# Designing a nanobody against a DUF1488 domain-containing protein, step by step

Target, the DUF1488 domain-containing protein from unclassified Hyphomicrobiales: MPLLTDPDSAFIRTERGVAFAMREGSTRQACLVTMEALQDMRTKYHADALETSEEEVFQARRPEIEAIARAKFDRGDLSDDGMVEVRAADIS

Starting nanobody, the first parent, numbered straight along the chain like the target: QVQLQESGGGTVQPGGSLKLSCSAAPEKTSRILSMGWFRQAPGQEREFVAGIMPVFGLIYYADSVKGRFTISRDNAMNAVYLQMNSVKAEDTAVYYCAASERARVSTDEDKYDYWGQGTQVTVSS

This is the structural model for those sequences.
Amino acid sequence: MPLLTDPDSAFIRTERGVAFAMREGSTRQACLVTMEALQDMRTKYHADALETSEEEVFQARRPEIEAIARAKFDRGDLSDDGMVEVRAADIS
Amino acid sequence: QVQLQESGGGTVQPGGSLKLSCSAAPEKTSRILSMGWFRQAPGQEREFVAGIMPVFGLIYYADSVKGRFTISRDNAMNAVYLQMNSVKAEDTAVYYCAASERARVSTDEDKYDYWGQGTQVTVSS
Repeated sequence: MPLLTDPDSAFIRTERGVAFAMREGSTRQACLVTMEALQDMRTKYHADALETSEEEVFQARRPEIEAIARAKFDRGDLSDDGMVEVRAADIS
Repeated sequence: QVQLQESGGGTVQPGGSLKLSCSAAPEKTSRILSMGWFRQAPGQEREFVAGIMPVFGLIYYADSVKGRFTISRDNAMNAVYLQMNSVKAEDTAVYYCAASERARVSTDEDKYDYWGQGTQVTVSS
């Protein structure tokens, strides 16, 4: 069953990045986009607004971040603590 | 082996409060990444109440308890709590603690690896 956007849209900034969830049926799978990934996206996509916070970048780019998370989940690419991590290497 | 133990159950008047606790035995092999609460009233299926992914602080509630119940964790222990406020007659049930080795929270009881034995909560006038 594919990962879908969680209608709740909750997210939390942590020291590691922004944690959020996606839904697989009745299950919420933990996901994380790293601070480095968010910073790279800010430079790549928001170069004329570099004071934008990592949370603001996440909210602006959430569909793209979720598409990457979905692809990683579909191929079984989970971190050691069982989450789907979107890392800087994943940003094209 | 992870062992879960609930405590704090009892009788409470409608509109009152009660706090449930669940602790996991501290073992090096314990890899608990999410914990939650389910409940089962007589003649009903076991249903999801609340869940938490403690490392990240992501929290989810069943619609029937939102605004009345609060799930939390002890930073120093593999333990979670369920603060039950503004309780109603329909909250009467056996409450079960559940835990998963996966970083996920689900309303499907089959997604959980460990279960406690349950603690009775009775809301009575």

Every structure here is computed, and each change in binding is predicted rather than measured.

## 1. p.Ala103Val

Residue 103 of the binder sits in CDR3, the longest of the nanobody's three variable loops. What happens when its small alanine becomes a bulkier, branched valine?

Prediction: p.Ala103Val brings a predicted loss, so the parent stays as it is. In the parent, the backbone of Ala103 hydrogen-bonds to the target's Gln29 and pairs with the backbone of the target's Ala30. With Val103, both bonds disappear. The new residue pairs with the backbone of the target's Asp81 instead, and its side chain touches Ala30 and Asp81. The added side-chain contact perhaps doesn't repay the lost backbone bonds.

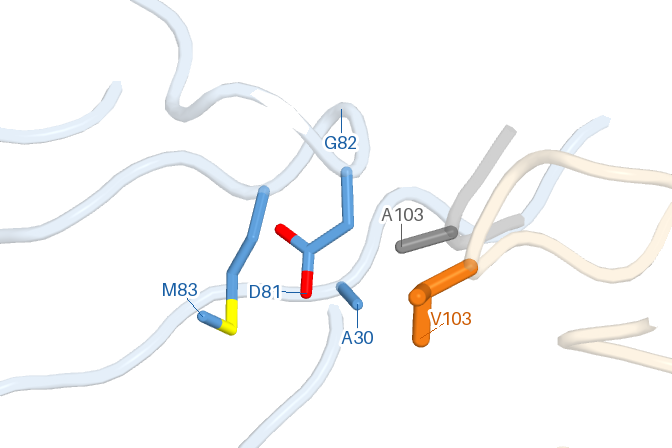
Close-up of p.Ala103Val with target residues Ala30, Asp81, Gly82 and Met83; the old side chain is gray, the new one orange and the target's residues blue. Each close-up shows one of several predicted models, with close polar atoms joined by dashes; the text goes by what most predictions agree on, which may be fewer bonds.

## 2. p.Leu33Arg

Residue 33 lies in CDR1, the first variable loop. The mutation replaces a greasy leucine with a long, positively charged arginine. Does the interface accept the charge?

Prediction: p.Leu33Arg gives a predicted gain and is carried forward into the new parent. Leu33 rests against the target's Asp81, an acidic residue to which it can offer only nonpolar contact. Arg33 keeps that contact, and its side chain adds a hydrogen bond to the backbone of Asp81. The likely reason is charge: a positive side chain suits a negative neighbor better than a greasy one does.

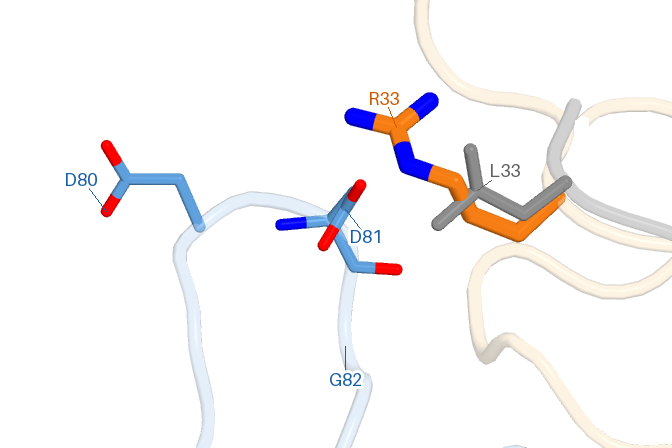
Close-up of p.Leu33Arg with target residues Asp80, Asp81 and Gly82.

## 3. p.Val105Tyr

Val105 is in the middle of CDR3. Can this compact residue give way to a large, aromatic tyrosine?

Prediction: p.Val105Tyr causes a large predicted loss, and the parent is kept. On paper the contacts look no poorer. Val105 pairs through its backbone with the backbone of the target's Arg28; Tyr105 keeps that pairing and adds side-chain contact with the same arginine. The listed contacts therefore don't explain the drop. One possibility is that the larger side chain is hard to accommodate here, at a cost the contacts don't reveal.

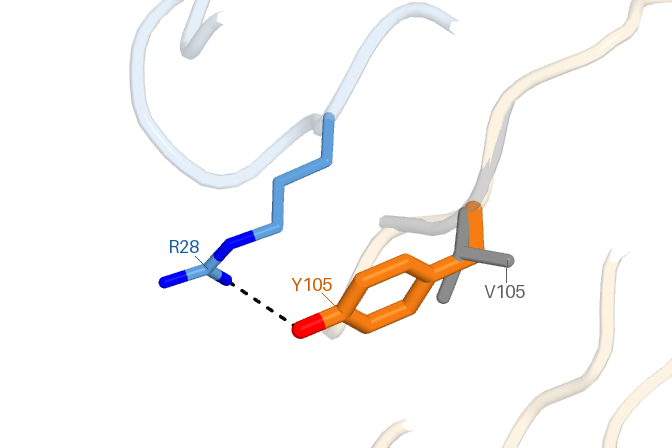
Close-up of p.Val105Tyr with target residue Arg28.

## 4. p.Ser106Val

One position along CDR3 is Ser106, small and polar. Valine is only a little larger, but its side chain cannot hydrogen-bond. Does that matter?

Prediction: p.Ser106Val produces a large predicted loss, so the serine stays in the parent. The side chain of Ser106 hydrogen-bonds to the target's Ser26, including its backbone, and to the target's Thr27, which it also touches. For Val106 the model doesn't settle on a reliable placement, so its new contacts can't be described. The loss of the serine's hydrogen bonds is a plausible reason for the result.

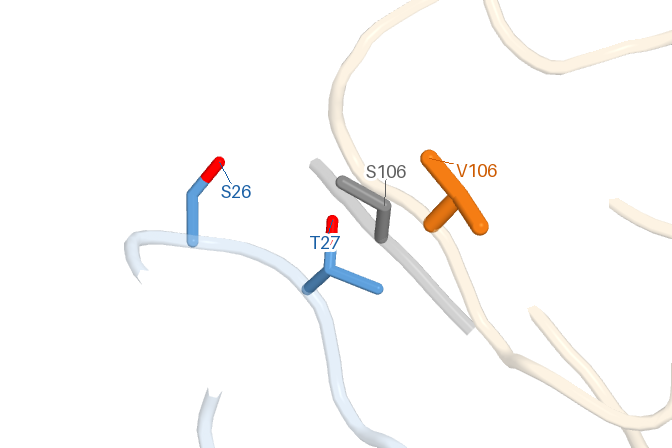
Close-up of p.Ser106Val with target residues Ser26 and Thr27.

## 5. p.Ala103Leu

This step returns to position 103, now in the parent that carries Arg33. How does leucine, longer and more flexible than valine, compare with alanine?

Prediction: p.Ala103Leu is a predicted loss, and Ala103 remains. In this parent, Ala103 pairs through its backbone with the target's Ala30. Leu103 keeps that bond, adds a backbone pairing with the target's Asp81, and lays its side chain against Asp81 and Met83. By contacts alone this should look like an improvement, so they don't account for the result. Greasy bulk by itself doesn't appear to be enough at this position.

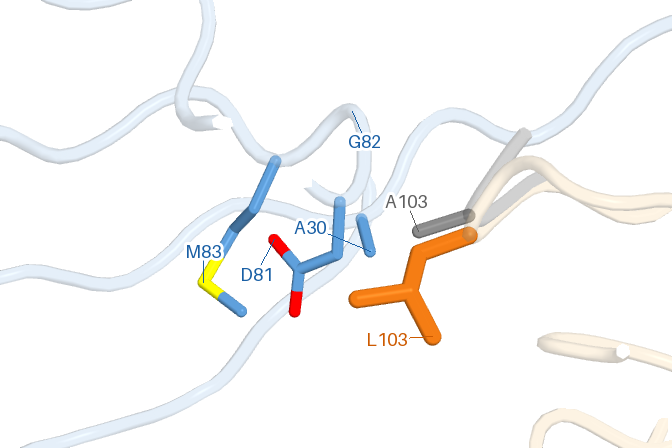
Close-up of p.Ala103Leu with target residues Ala30, Asp81, Gly82 and Met83.

## 6. p.Asp108Gln

Asp108 lies further along CDR3 and carries a negative charge. What does it mean to swap it for glutamine, which is polar but neutral?

Prediction: p.Asp108Gln leaves predicted binding about the same, and the parent is unchanged. Asp108 only grazes the target's Ser26, and Gln108 does little more, brushing Ser26 and Thr27. Nearby, Thr107 of the binder gains a hydrogen bond to Ser26, while Ser106 loses its own bonds to that residue. With so little contact at 108, the charge probably counts for little.

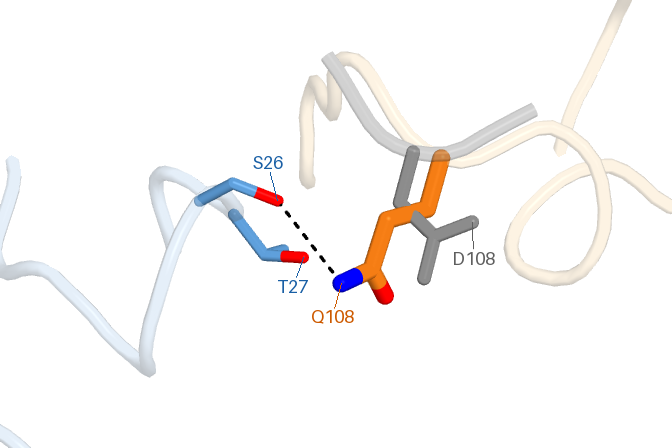
Close-up of p.Asp108Gln with target residues Ser26 and Thr27.

## 7. p.Ala103Phe

Position 103 comes up a third time. The mutation now puts a flat aromatic ring where the parent has alanine. Does the ring behave like the aliphatic side chains?

Prediction: p.Ala103Phe gives a predicted gain, and Phe103 joins Arg33 in the new parent. The backbone pairing with the target's Ala30 stays, and a second one forms with Asp81. The ring lies against Ala30, Asp81 and Met83, and the binder's Arg102 also comes into contact with Asp81. Leu103 makes nearly the same contacts yet falls short, so the aromatic ring itself may be what suits this spot.

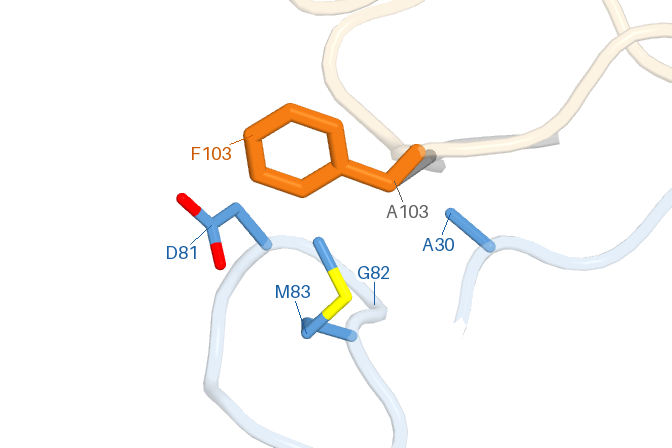
Close-up of p.Ala103Phe with target residues Ala30, Asp81, Gly82 and Met83.

## 8. p.Ser106Gln

Valine at 106 removes the side chain's ability to hydrogen-bond. Glutamine keeps that ability but is longer. Can it stand in for serine?

Prediction: p.Ser106Gln is another large predicted loss, and the parent keeps Ser106. Gln106 still touches the target's Thr27, but the serine's hydrogen bonds to Ser26 and Thr27 are gone. The neighboring Thr107 also loses its backbone pairing with Ser26. Arg104 of the binder picks up a hydrogen bond to the target's Gln29, without rescuing the design. Polarity alone seems insufficient; the small size of serine may matter too.

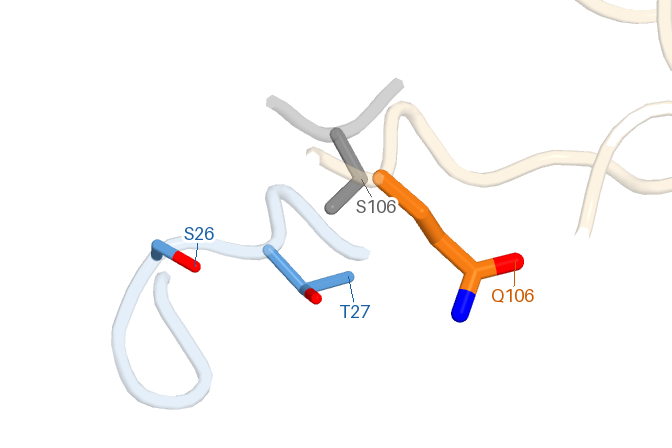
Close-up of p.Ser106Gln with target residues Ser26 and Thr27.

## 9. p.Leu58Phe

Residue 58 belongs to CDR2, the second variable loop. Both leucine and phenylalanine are greasy, but phenylalanine is larger and aromatic. Does the exchange make a difference?

Prediction: p.Leu58Phe yields a predicted gain and enters the parent alongside Arg33 and Phe103. Leu58 touches the target's Ile12 and Phe20. Phe58 keeps both and reaches Ala10, Phe11, Ala19 and Ala21 as well, so it covers much more of a greasy patch. The binder's Ser106 loses a hydrogen bond to Ser26 in the same model, apparently a tolerable price. Wider nonpolar contact is the likely source of the gain.

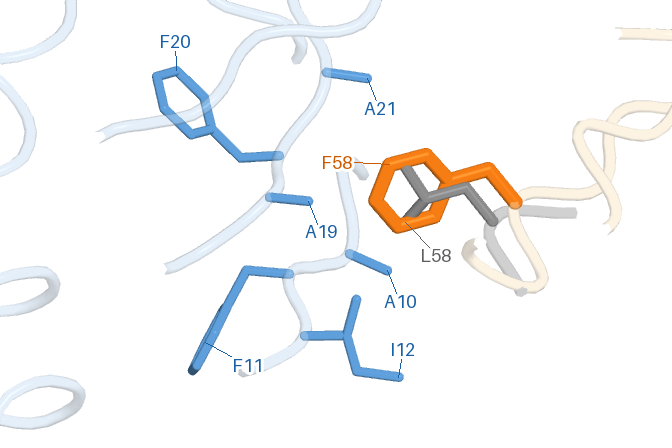
Close-up of p.Leu58Phe with target residues Ala10, Phe11, Ile12, Ala19, Phe20 and Ala21.

## 10. p.Thr107Glu

Thr107 follows Ser106 in CDR3. Glutamate is longer and negatively charged. How does the interface respond?

Prediction: p.Thr107Glu makes no real predicted difference, so Thr107 stays. Both residues pair through the backbone with the target's Ser26 and rest against it. Only the threonine has a further hydrogen bond to Ser26, and losing it costs little in the prediction. The shared backbone pairing may be what matters most here.

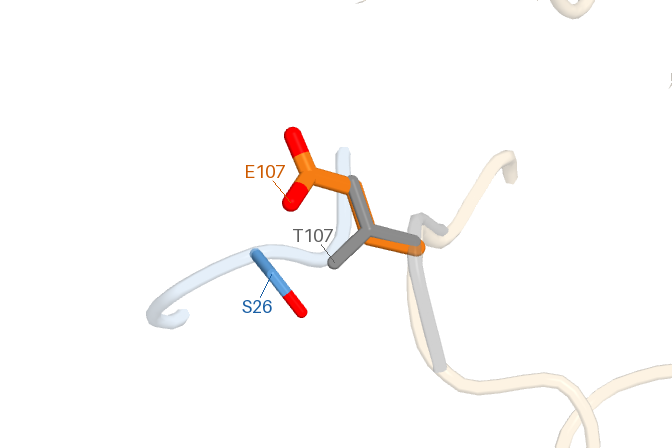
Close-up of p.Thr107Glu with target residue Ser26.

## 11. p.Arg102Lys

Arg102 sits just before Phe103 in CDR3. Lysine keeps the positive charge on a different end group. Is one preferred?

Prediction: p.Arg102Lys comes out level with the parent, which is retained. Arg102 touches the target's Gly82. Lys102 touches Gly82 and Asp81, and its side chain hydrogen-bonds to the backbone of Asp80. These extra contacts bring no predicted benefit. Since both residues are positive, they may serve about equally well beside this acidic stretch.

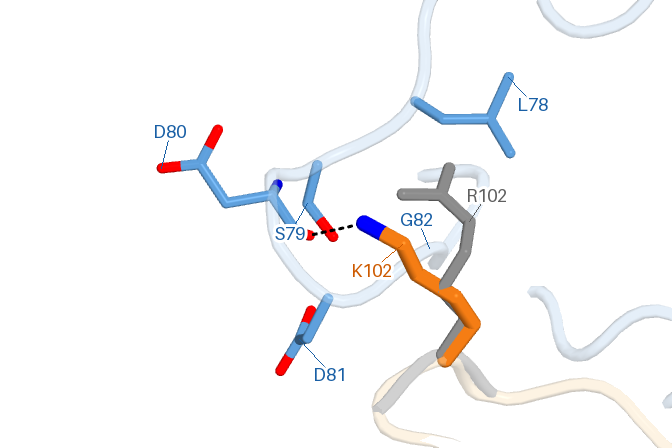
Close-up of p.Arg102Lys with target residues Leu78, Ser79, Asp80, Asp81 and Gly82.

## 12. p.Asp108Arg

Back at position 108, the mutation goes further than neutral glutamine and reverses the charge. Is arginine tolerated?

Prediction: p.Asp108Arg leaves predicted binding essentially unchanged, and Asp108 remains in the parent. Either side chain has only marginal contact with the target's Ser26. Negative, neutral and positive residues have now all been tried at 108 with similar results, which fits a position too lightly engaged for charge to matter much.

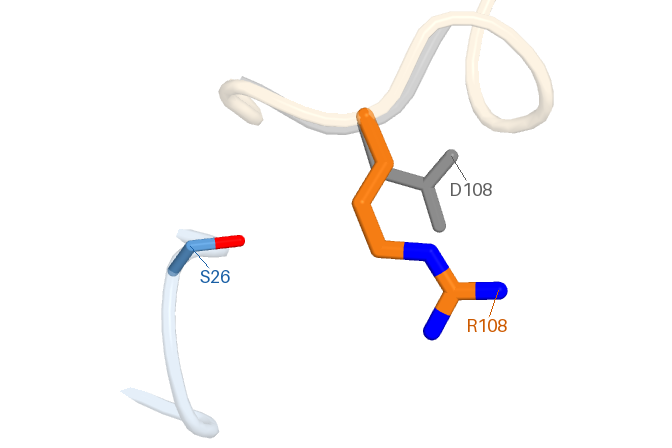
Close-up of p.Asp108Arg with target residue Ser26.

## 13. p.Arg104Val

Arg104 is a long, charged residue in CDR3. What if it becomes a short, greasy valine?

Prediction: p.Arg104Val shows no clear predicted change, and the parent keeps its arginine. Arg104 lies against the target's Thr27. Val104 does the same and also meets Gln29, while the binder's Lys111 moves into contact with Thr27. The positive charge at 104 doesn't seem essential, as contact with Thr27 survives without it.

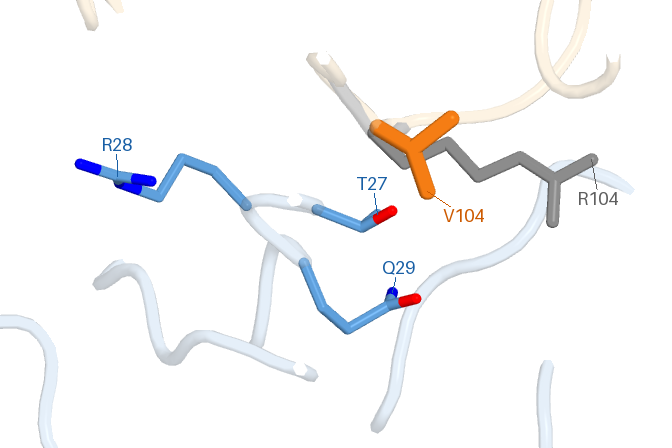
Close-up of p.Arg104Val with target residues Thr27, Arg28 and Gln29.

## 14. p.Tyr112Trp

Tyr112 is near the end of CDR3. Does exchanging one aromatic residue for a larger one alter binding?

Prediction: p.Tyr112Trp is predicted to bind about as well as the parent, which doesn't change. Neither Tyr112 nor Trp112 holds a lasting contact with the target, and that offers a simple reason for the flat result.

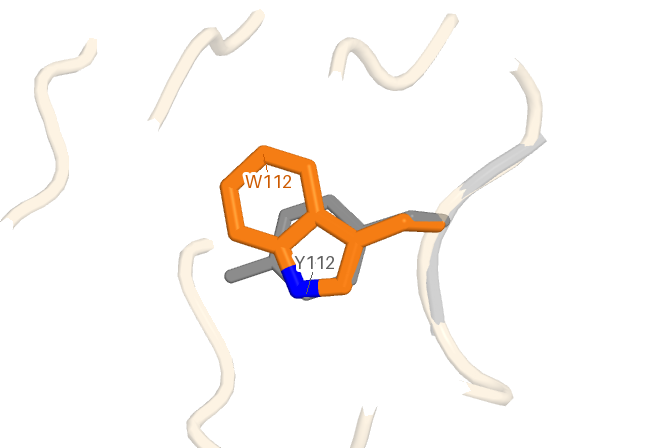
Close-up of p.Tyr112Trp; no target residue is close enough to be drawn.

## 15. p.Glu101Asp

Glu101 stands near the start of CDR3. Aspartate has the same negative charge on a shorter side chain. Does the length count?

Prediction: p.Glu101Asp is neutral in the prediction, and Glu101 stays. Both versions make only slight contact with the target's Asp81. With the charge preserved and so little contact to alter, a small effect is unsurprising.

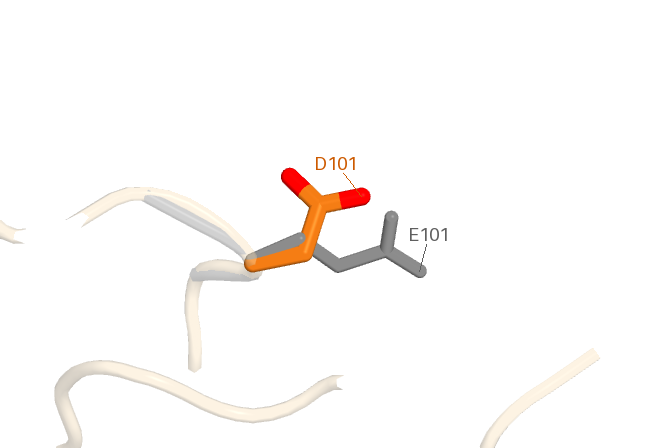
Close-up of p.Glu101Asp; no target residue is close enough to be drawn.

## 16. p.Phe103Tyr

This step revisits position 103, where the parent now has phenylalanine. Tyrosine keeps the ring and adds a hydroxyl group. Does the hydroxyl help?

Prediction: p.Phe103Tyr matches the parent in predicted binding, so Phe103 is kept. Both residues pair through the backbone with the target's Ala30 and Asp81, and both rings rest against Ala30, Asp81 and Met83. The hydroxyl adds no new contact in the model, which fits the idea that the ring does most of the work.

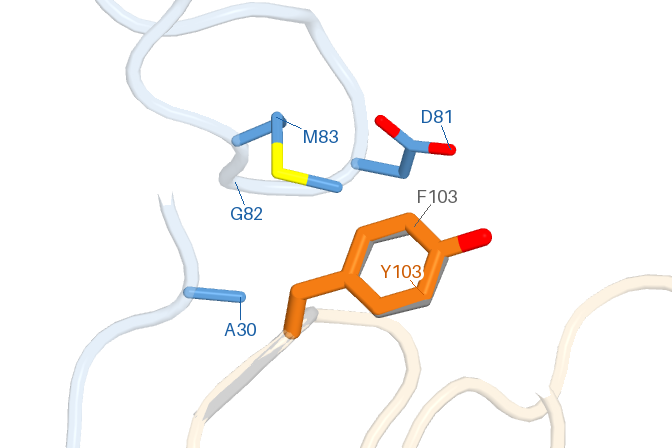
Close-up of p.Phe103Tyr with target residues Ala30, Asp81, Gly82 and Met83.

## The final design

The best design carries p.Leu33Arg, p.Ala103Phe and p.Leu58Phe, and together they give a large predicted gain over the starting nanobody. Its sequence: QVQLQESGGGTVQPGGSLKLSCSAAPEKTSRIRSMGWFRQAPGQEREFVAGIMPVFGFIYYADSVKGRFTISRDNAMNAVYLQMNSVKAEDTAVYYCAASERFRVSTDEDKYDYWGQGTQVTVSS

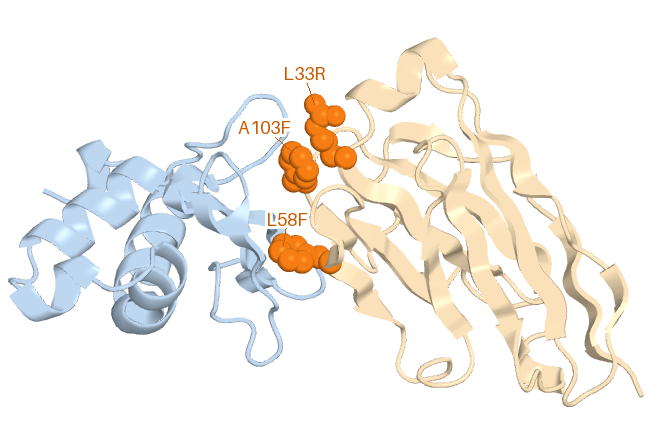
The whole final complex, with the target pale blue, the binder pale orange and the side chains that differ from the start shown as orange spheres.

## What this target wants from a binder

The predictions favor matching each side chain to the patch of target it meets. Around the target's Ile12 and Phe20, they favor a broad, greasy residue: phenylalanine at binder position 58 does better than leucine. Beside the target's acidic Asp81, they favor a positive charge at position 33, where arginine beats leucine and forms a salt bridge in the final model.

Position 103 favors an aromatic ring against Ala30, Asp81 and Met83. Phenylalanine and tyrosine come out level, while valine and leucine fall below even alanine. Filling this site with just any greasy residue is best avoided.

Along the target's stretch from Ser26 to Ala30, much of the binding runs through the backbone of CDR3, and two positions there look demanding. Position 106 favors small, polar serine over valine or glutamine. Its hydrogen bond to Thr27 remains in the final model, whereas bonds to Ser26 can be lost without a predicted penalty. Position 105 favors compact valine over tyrosine, though the contacts don't show why.

Positions 101, 102, 104, 107, 108 and 112 tolerate the mutations tried, so they offer room for other needs but little predicted gain so far. Met53, Phe56 and Tyr60 of the binder also touch the target, but they are never varied here, so their best side chains remain an open question.